# Fitting a nanobody to a YgiT-type zinc finger protein

This site on a YgiT-type zinc finger domain-containing protein mixes aromatic and aliphatic side chains with charged ones. A binder must cover the oily surfaces without stripping water from charges it cannot pair.

Target sequence: MSIFNLFKRSDIECPRCLGKGFVDWEDIVRLNRQLKWVPAPCAYCDAAGKVHEEMLSKVAVDCMYLTIDLPESVIEKIKEGDKETIEKGQQRELFIDQLIQYAAHHYLNKNMDAESIANLYLSTEEESALFSVTREELIQYIQGVIELKKSELN

Starting nanobody: QVQLVESGGGVVQTGDSLMLSCTVSGHISSNQQPGWFRQTPRKQREFVAAIALRTGRKIYGNSVKGRFTVSRDNAKNMVYLRMNSLKPEDTAVYFCAVFPSSGGPLALKESYSYWGQGTQVTVSS

Computed backbone of the complex, before any changes:
Amino acid sequence: MSIFNLFKRSDIECPRCLGKGFVDWEDIVRLNRQLKWVPAPCAYCDAAGKVHEEMLSKVAVDCMYLTIDLPESVIEKIKEGDKETIEKGQQRELFIDQLIQYAAHHYLNKNMDAESIANLYLSTEEESALFSVTREELIQYIQGVIELKKSELN
Amino acid sequence: QVQLVESGGGVVQTGDSLMLSCTVSGHISSNQQPGWFRQTPRKQREFVAAIALRTGRKIYGNSVKGRFTVSRDNAKNMVYLRMNSLKPEDTAVYFCAVFPSSGGPLALKESYSYWGQGTQVTVSS
Repeated sequence: MSIFNLFKRSDIECPRCLGKGFVDWEDIVRLNRQLKWVPAPCAYCDAAGKVHEEMLSKVAVDCMYLTIDLPESVIEKIKEGDKETIEKGQQRELFIDQLIQYAAHHYLNKNMDAESIANLYLSTEEESALFSVTREELIQYIQGVIELKKSELN
Repeated sequence: QVQLVESGGGVVQTGDSLMLSCTVSGHISSNQQPGWFRQTPRKQREFVAAIALRTGRKIYGNSVKGRFTVSRDNAKNMVYLRMNSLKPEDTAVYFCAVFPSSGGPLALKESYSYWGQGTQVTVSS
């Protein structure tokens, strides 16, 4: 084996999309990203279906913020480990987790439906925390939270 | 609701170019990604190309990068796939699709994918 081969990194099948270049619902369930992802081209491998082996040590396979709809420069910063960019992504994930907890609480403990929860949330929270979602989109999201909580109780 | 109708498929020879069109009925929001998939009888459905409307970024599957171009005409509510340097391996049913962006409050099963009926592309050697 040549010395060149000792320094060569091998590509592996992308563990986020399992080589498809596209993250589907089966991948989302496998990675426990219900409510956080929808089917989309895979940002982990940039739709190539394969990654360099070193990627596994730099970025978590299930990194929530790493999505294909981000600017390429932001994706590159995440993949390089940029602290400010990663912290922003963590803040976004925390907000989403808090919204999920809010919705689950009002469903389970207050017997509220998705529309009532959305109306209450909008009456008491800053609009800027919504990341430009409409009222209808928020209702749909909260309905998704309720359905996931129902399935977890079974 | 969004409805999608593909056109422009057909039989061509290796090395030819072809342009597929997708007529979109309804509004495509900036939180959605129009794009293209393809399906062969012997392989899983393969991602071809998409446009992330929030950023304008065009995304291509590895097997078509450099040969195919996805584009959109907002005024005509159309999505296109220009396919250059076609190969027999490109033979498939091509589907237009609109799917939501990844992540955030829009991560719902019910809010994401609209698909056309497909158009056949056959590339002979």

Every structure and every effect on binding here comes from computation, not experiment. Residues are numbered sequentially along each chain rather than by an antibody scheme. All swaps are in the binder, and each round starts from the best design so far.

## Round 1

Three swaps fall in the CDR3 loop: phenylalanine 99 to tryptophan, proline 105 to glycine and tyrosine 112 to lysine. Phe99 rests on target Phe22, Ala40 and Pro41, and Pro105 on target Val133 and Tyr141; Tyr112 has no steady partner.

Swap these in and the nanobody ends up a stronger predicted binder, so all are kept. Trp99 retains target Phe22 and Pro41, Gly105's backbone hydrogen-bonds to target Arg92, and Lys112 stays free. The broader ring or the more flexible loop may help.

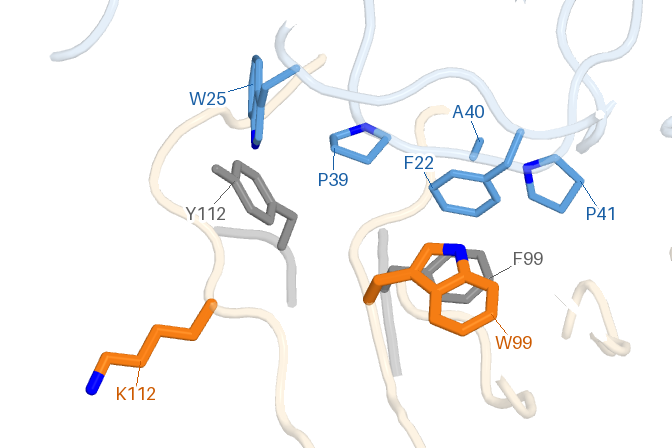
Phenylalanine 99 to tryptophan and tyrosine 112 to lysine (old gray, new orange), with target Phe22 and Pro41 (blue). The close-ups each come from a single predicted structure, whose polar contacts are dashed; a bond that most other predictions lack is treated as absent in the text.

## Round 2

The swaps are proline 100 to isoleucine, leucine 106 to methionine and lysine 109 to histidine. Pro100 lies against target Val38, and Leu106 against target Val133 and Tyr141; Lys109 grazes target Trp25 and Gln34.

In this variant, the modelled hold is weaker. Ile100 only brushes target Val38, Met106 shifts to target Ile96, and binder Arg57 loses its salt bridge to target Glu72. These disruptions probably outweigh gains such as His109's hydrogen bond to target Glu137.

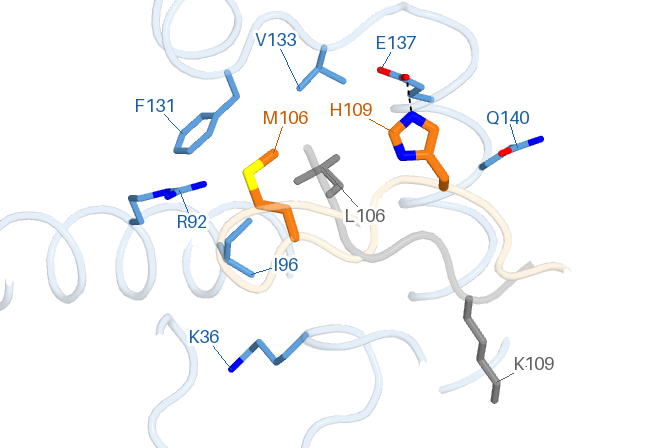
Leucine 106 to methionine and lysine 109 to histidine, with target Ile96, Val133 and Glu137.

## Round 3

This round changes arginine 57 to glutamate in CDR2, serine 102 to methionine and lysine 109 to proline. Arg57 forms salt bridges with target Asp46 and Glu72, Ser102's backbone bonds to target Asp69, and Lys109 is scarcely engaged.

With these swaps, the binder is expected to bind far less tightly. No reliable pose emerges, but placing an acid beside two target acids plausibly turns attraction into repulsion.

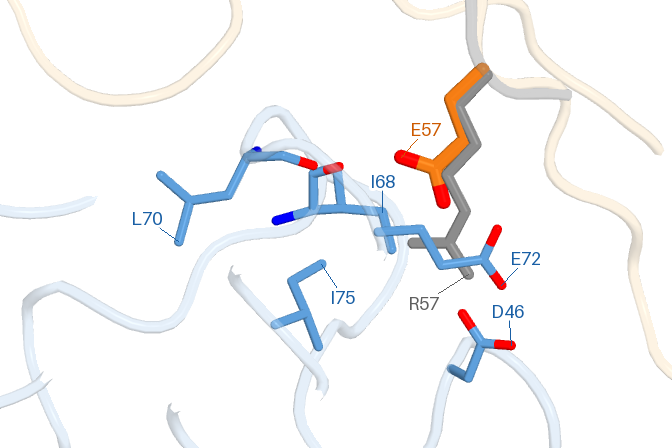
Arginine 57 to glutamate, laid onto the earlier pose, with target Asp46 and Glu72.

## Round 4

Next come serine 102 to alanine, glycine 103 to arginine and glutamate 110 to histidine. The backbones of Ser102 and Gly103 bond to target Asp69, while Glu110 sits near the like-charged target Glu147.

Predicted affinity turns out about unchanged, and the swaps are dropped. Ala102 meets target Thr67, Arg103 pairs with target Glu137, and His110 hydrogen-bonds to target Gln140. The new polar contacts may only repay the cost of shedding water.

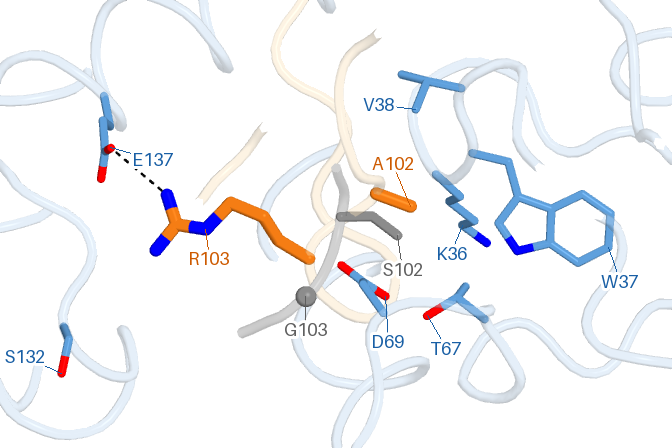
Glycine 103 to arginine and serine 102 to alanine, with target Thr67, Asp69 and Glu137.

## Round 5

The swaps are proline 100 to arginine, glycine 103 to serine and glutamate 110 to aspartate. The old residues neighbor target Val38, Asp69 and Glu147, respectively.

This variant is predicted to bind less tightly than the best design so far. Ser103 keeps the backbone bond, but Arg100 only skims target Val38 and Pro39, and Asp110 target Gln140. As in round 2, losing proline's packing or rigidity may be costly.

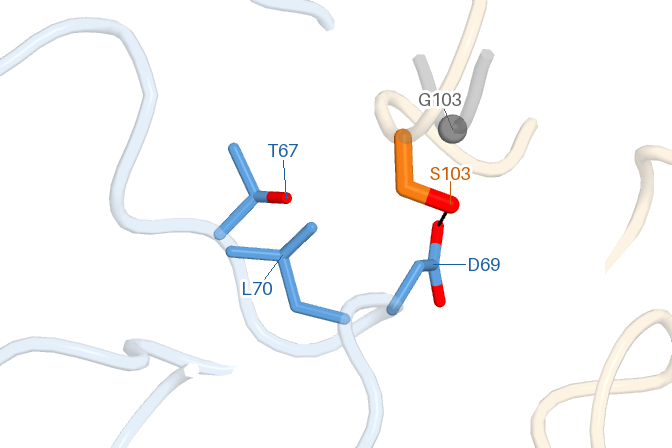
Glycine 103 to serine, with target Thr67, Asp69 and Leu70.

## Round 6

This round changes arginine 54 to phenylalanine in CDR2, lysine 109 to tyrosine and glutamate 110 to glycine. Arg54 has no steady partner, Lys109 grazes target Trp25 and Gln34, and Glu110 lies near target Glu147.

Swap these in and the modelled binder ends up stronger; all three carry forward. Tyr109 nestles among target Trp25, Gln34 and Leu35 and the target helix bearing Gly144, Glu147 and Leu148. Phe54 remains unengaged. The ring probably fills a hollow that lysine could not, while Gly110 may relieve charge repulsion.

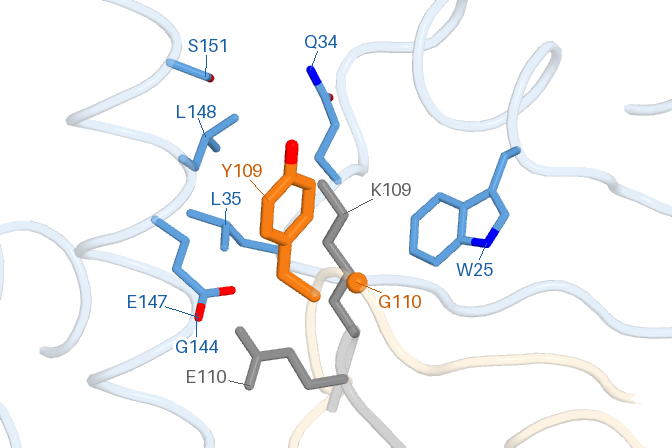
Lysine 109 to tyrosine and glutamate 110 to glycine, with target Trp25, Leu35, Glu147 and Leu148.

## Round 7

The swaps are serine 102 to leucine, glycine 104 to serine and leucine 108 to proline. Ser102 now only brushes target Val38 and Asp69, Gly104's backbone bonds to target Arg92, and Leu108 rests on target Gln140 and Tyr141.

In this variant, the computed hold is essentially unchanged, and nothing is kept. Leu102 meets target Val38 and Thr67, Ser104 preserves the bond, and Pro108 moves to target Val38. Packing gained may balance packing lost.

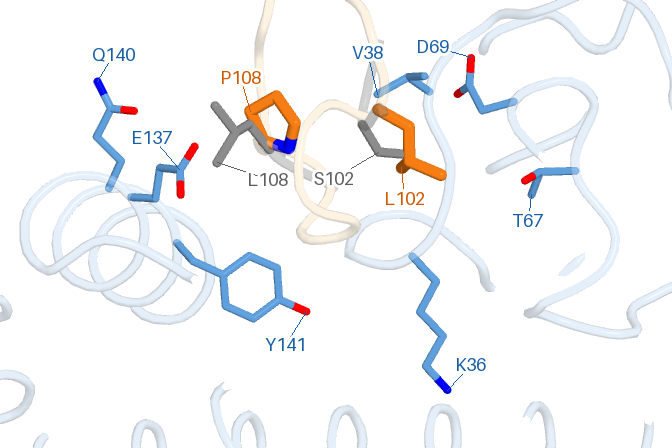
Serine 102 to leucine and leucine 108 to proline, with target Val38, Thr67, Gln140 and Tyr141.

## Round 8

Next come threonine 55 to leucine in CDR2, glycine 105 to arginine and serine 111 to tyrosine. The old contacts are all light: Thr55 with target Asp69 through Pro71, Gly105 with target Arg92 and Phe131, and Ser111 with target Trp25.

With these swaps, binding is expected to be much looser. Arg105 gains a salt bridge to target Glu137 and Tyr111 a hydrogen bond to target Gln140, but binder Tyr109 loses target Gln34 and Leu148. The added bulk may displace the loop.

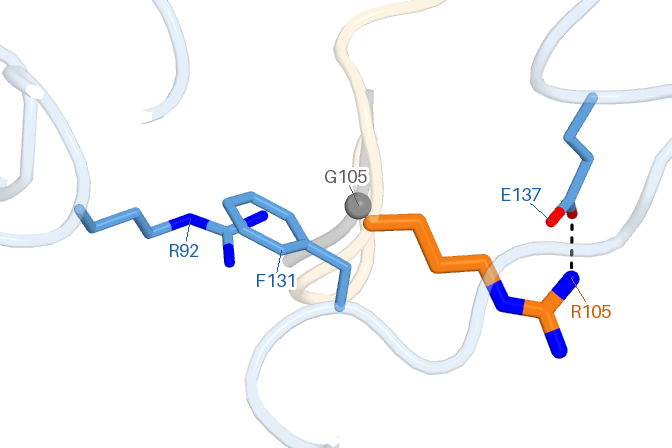
Glycine 105 to arginine, with target Arg92, Phe131 and Glu137.

## Round 9

The swaps are glycine 104 to leucine, leucine 108 to lysine and glycine 110 to glutamate. Gly104 bonds to target Arg92, Leu108 covers target Gln140 and Tyr141, and Gly110 grazes target Trp25.

Computed affinity turns out far lower. Leu104 keeps the backbone bond, but Lys108 makes only glancing contact and Glu110 again approaches target Glu147. Lost packing and restored repulsion probably add together.

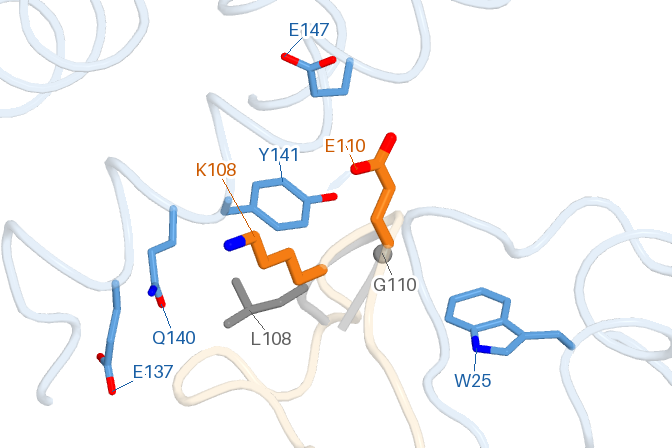
Leucine 108 to lysine and glycine 110 to glutamate, with target Gln140, Tyr141 and Glu147.

## Round 10

This round changes isoleucine 28 to valine in CDR1, glycine 103 to serine and glycine 104 to serine. Ile28 lacks a steady contact; the glycine backbones bond to target Asp69 and Arg92, respectively.

The variant is predicted to bind about as tightly as the best design so far, which stays. Val28 is unengaged and Ser103 loses its bond, while Ser104 keeps its own and adds contact with target Val133, perhaps compensating.

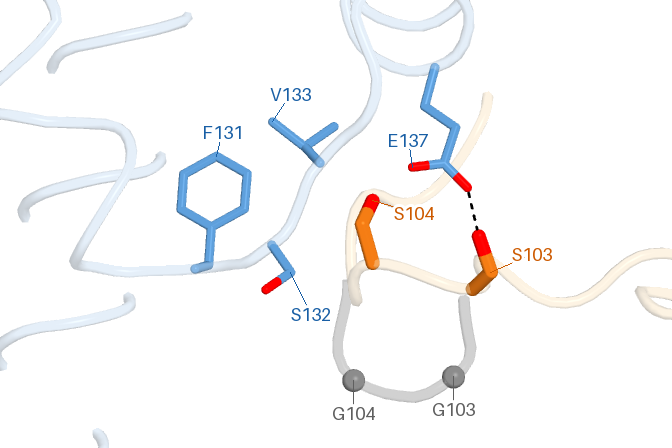
Glycines 103 and 104 to serine, the old binder laid onto the new pose, with target Val133 and Glu137.

## Round 11

The swaps are tryptophan 99 to phenylalanine, glycine 105 to serine and tyrosine 109 to serine. Trp99 covers target Phe22 and Pro41, Gly105 brushes target Arg92 and Phe131, and Tyr109 sits between target Trp25 and Leu148.

Swap these in and the predicted binder ends up much weaker. Phe99 keeps both partners and Ser105 remains marginal, but Ser109 holds nothing steadily. Losing the tyrosine ring is the likeliest cause, though it is not tested alone.

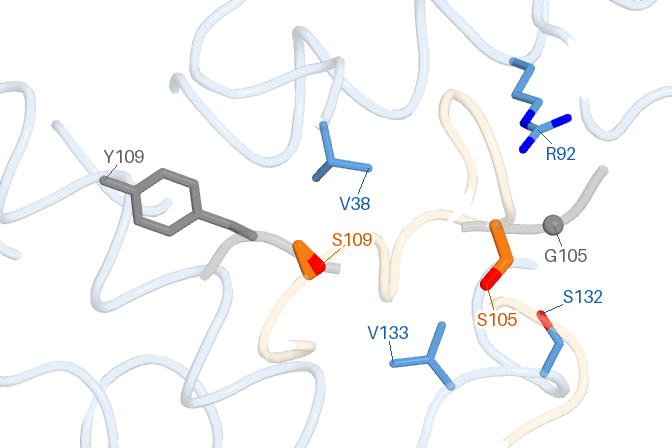
Tyrosine 109 and glycine 105 to serine, the old binder laid onto the new pose, with target Val38, Arg92 and Val133.

## Round 12

Next come alanine 52 to leucine in CDR2, serine 102 to leucine and serine 113 to valine in CDR3. Ala52 hardly reaches target Ile68 and Asp69, Ser102 skims target Val38 and Asp69, and Ser113 is unengaged.

In this variant, the modelled hold is stronger, and all three are kept. Leu52 presses against target Ile68, Leu102's backbone bonds to target Asp69, and Val113 covers target Phe22 and Pro39. Binder framework residue Phe47 gains a backbone hydrogen bond with target Lys20. Extending the hydrophobic contact plausibly explains the gain.

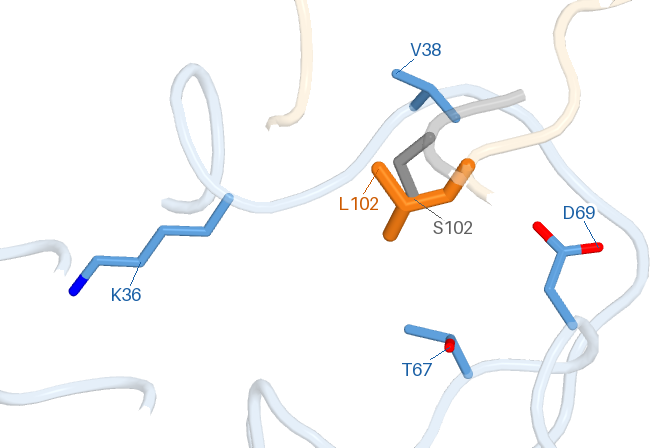
Serine 102 to leucine, with target Val38, Thr67 and Asp69.

## Round 13

The swaps are arginine 57 to lysine, proline 100 to isoleucine and tyrosine 109 to aspartate. Arg57 bridges target Asp46 and Glu72, Pro100 meets target Val38, and Tyr109 fills the hollow beside target Glu147.

With these swaps, the binder is expected to bind far less tightly. Its placement is too uncertain to assign contacts. Three contact points change at once, and aspartate seems especially ill suited to an oily hollow edged by an acid.

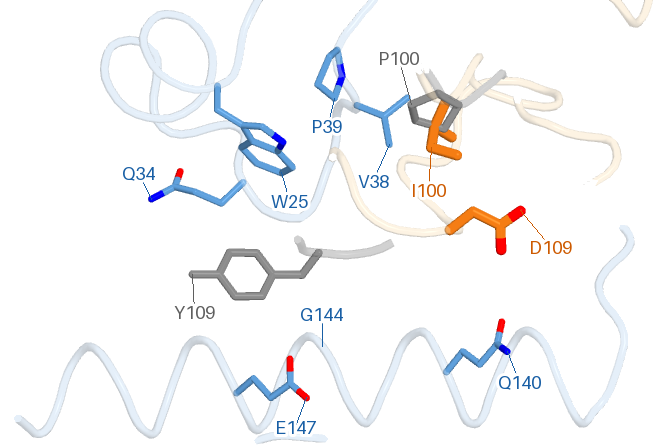
Tyrosine 109 to aspartate and proline 100 to isoleucine, laid onto the earlier pose, with target Trp25, Val38 and Glu147.

## Round 14

This round changes glycine 104 to serine, leucine 108 to threonine and valine 113 to serine. Gly104 bonds to target Arg92, Leu108 covers target Gln140 and Tyr141, and Val113 covers target Phe22 and Pro39.

Predicted affinity turns out lower. Ser104 keeps the bond, Thr108 loses target Tyr141, and Ser113 disengages. Since round 7 tolerates changes at 104 and 108, the lost valine is a reasonable suspect.

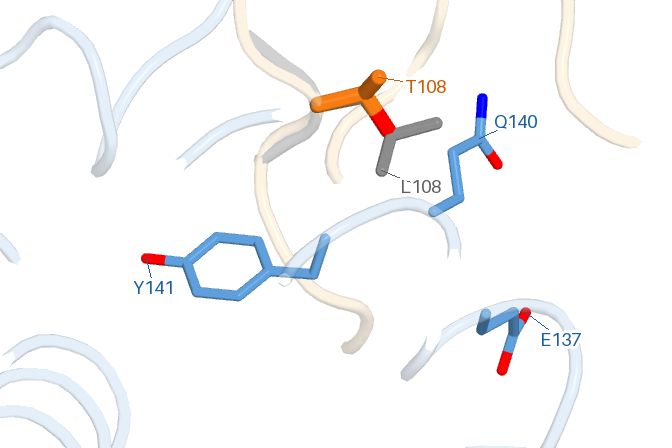
Leucine 108 to threonine, with target Glu137, Gln140 and Tyr141.

## Round 15

The swaps are threonine 55 to tyrosine, glycine 103 to tyrosine and leucine 108 to tryptophan. Thr55 skims target Asp69 through Pro71, Gly103 bonds to target Asp69, and Leu108 rests on target Gln140 and Tyr141.

This variant is computed to bind less tightly than the best design so far. Tyr55 meets target Pro71 and Trp108 meets target Glu137 and Gln140, but the backbone bonds from binder positions 103 and 104 disappear. The large rings may distort this turn.

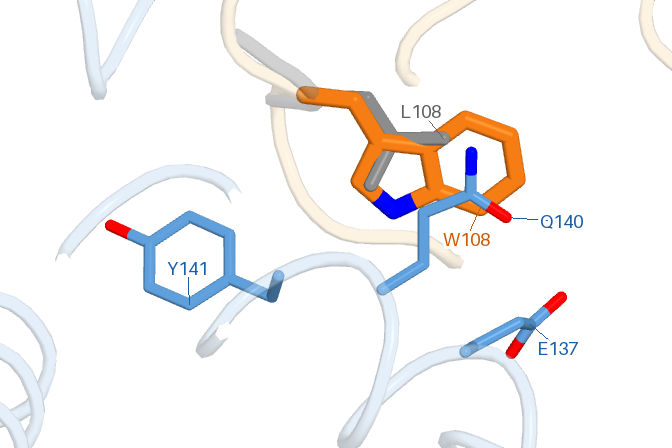
Leucine 108 to tryptophan, with target Glu137, Gln140 and Tyr141.

## Round 16

Next come serine 29 to phenylalanine in CDR1, glycine 104 to serine and leucine 108 to proline. Ser29 is unengaged, Gly104 bonds to target Arg92, and Leu108 covers target Gln140 and Tyr141.

Swap these in and predicted binding roughly matches the best design so far, which stays. Phe29 finds no partner, Pro108 retains target Gln140, and the backbone bonds from binder positions 47, 103 and 104 lapse. The contacts do not explain why this costs so little.

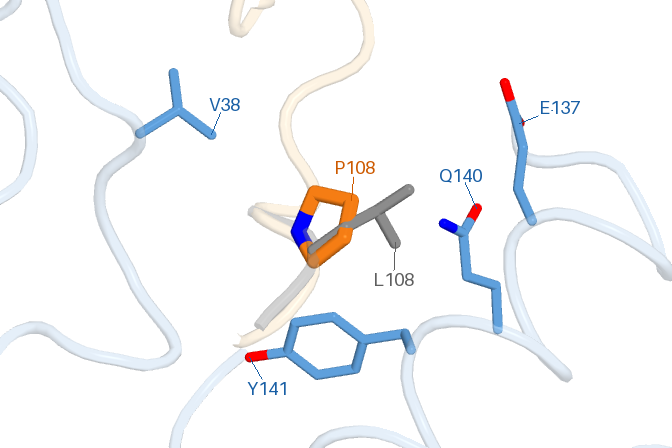
Leucine 108 to proline, with target Val38, Gln140 and Tyr141.

## Round 17

Glutamine 32 to tyrosine, at an unengaged CDR1 position, now accompanies glycine 104 to serine and leucine 108 to proline. Again Gly104 starts on target Arg92, and Leu108 on target Gln140 and Tyr141.

In this variant, the modelled hold is about unchanged, and the swaps are dropped. Tyr32 stays free, Ser104 keeps its bond, and Pro108 only grazes target Val38. Leucine's packing appears dispensable when proline replaces it, perhaps because proline favors a compatible loop shape.

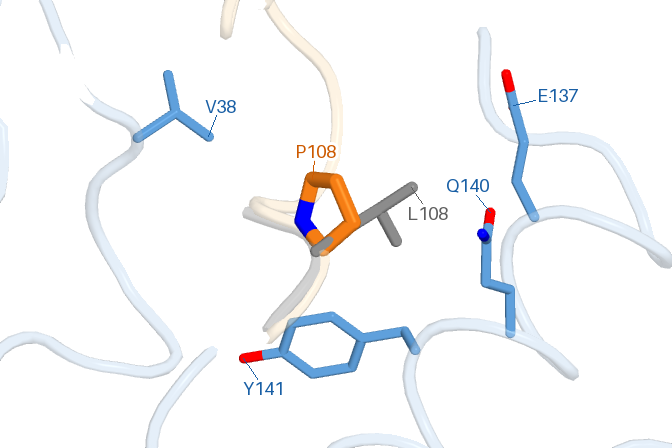
Leucine 108 to proline, with target Val38, Glu137 and Tyr141.

## What this target wants

The best design overall combines rounds 1, 6 and 12 and is predicted to bind far better than the start.

Final nanobody: QVQLVESGGGVVQTGDSLMLSCTVSGHISSNQQPGWFRQTPRKQREFVAAILLFTGRKIYGNSVKGRFTVSRDNAKNMVYLRMNSLKPEDTAVYFCAVWPSLGGGLALYGSKVYWGQGTQVTVSS

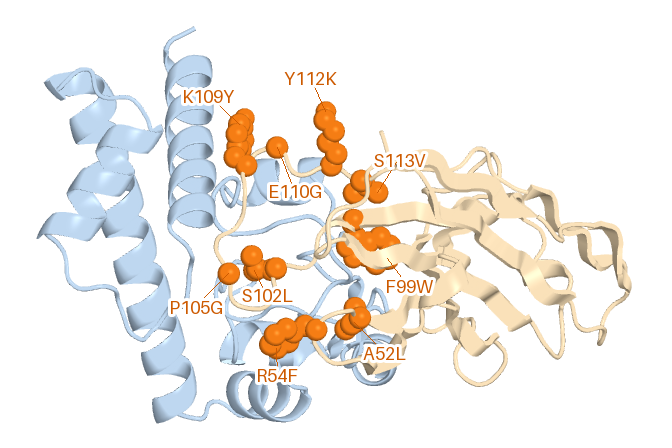
The final complex, target pale blue and binder pale orange, with side chains that differ from the start as orange spheres.

Because the swaps come in groups, individual roles remain inferences. The predictions favor hydrophobic cover around target Phe22, Pro39, Pro41 and Ile68, supplied by binder Phe37, Phe47, Leu52, Ile59, Trp99 and Val113. They also favor arginine at binder position 57 between target Asp46 and Glu72, proline at 100 against target Val38, and tyrosine at 109 between target Trp25 and Leu148. Binder Leu106 covers another oily patch around target Val133 and Tyr141, while glycines at 103 to 105 seem to suit the turn whose backbone reaches target Asp69 and Arg92. Serine is tolerated at 104 and proline at 108, and the CDR1 swaps bring no evident gain.

The predictions disfavor acids at binder positions 57, 109 and 110, all close to target acids, as well as polar replacements at 108 and 113 and bulk at 105. An added salt bridge or hydrogen bond appears a poor trade when it disturbs established packing.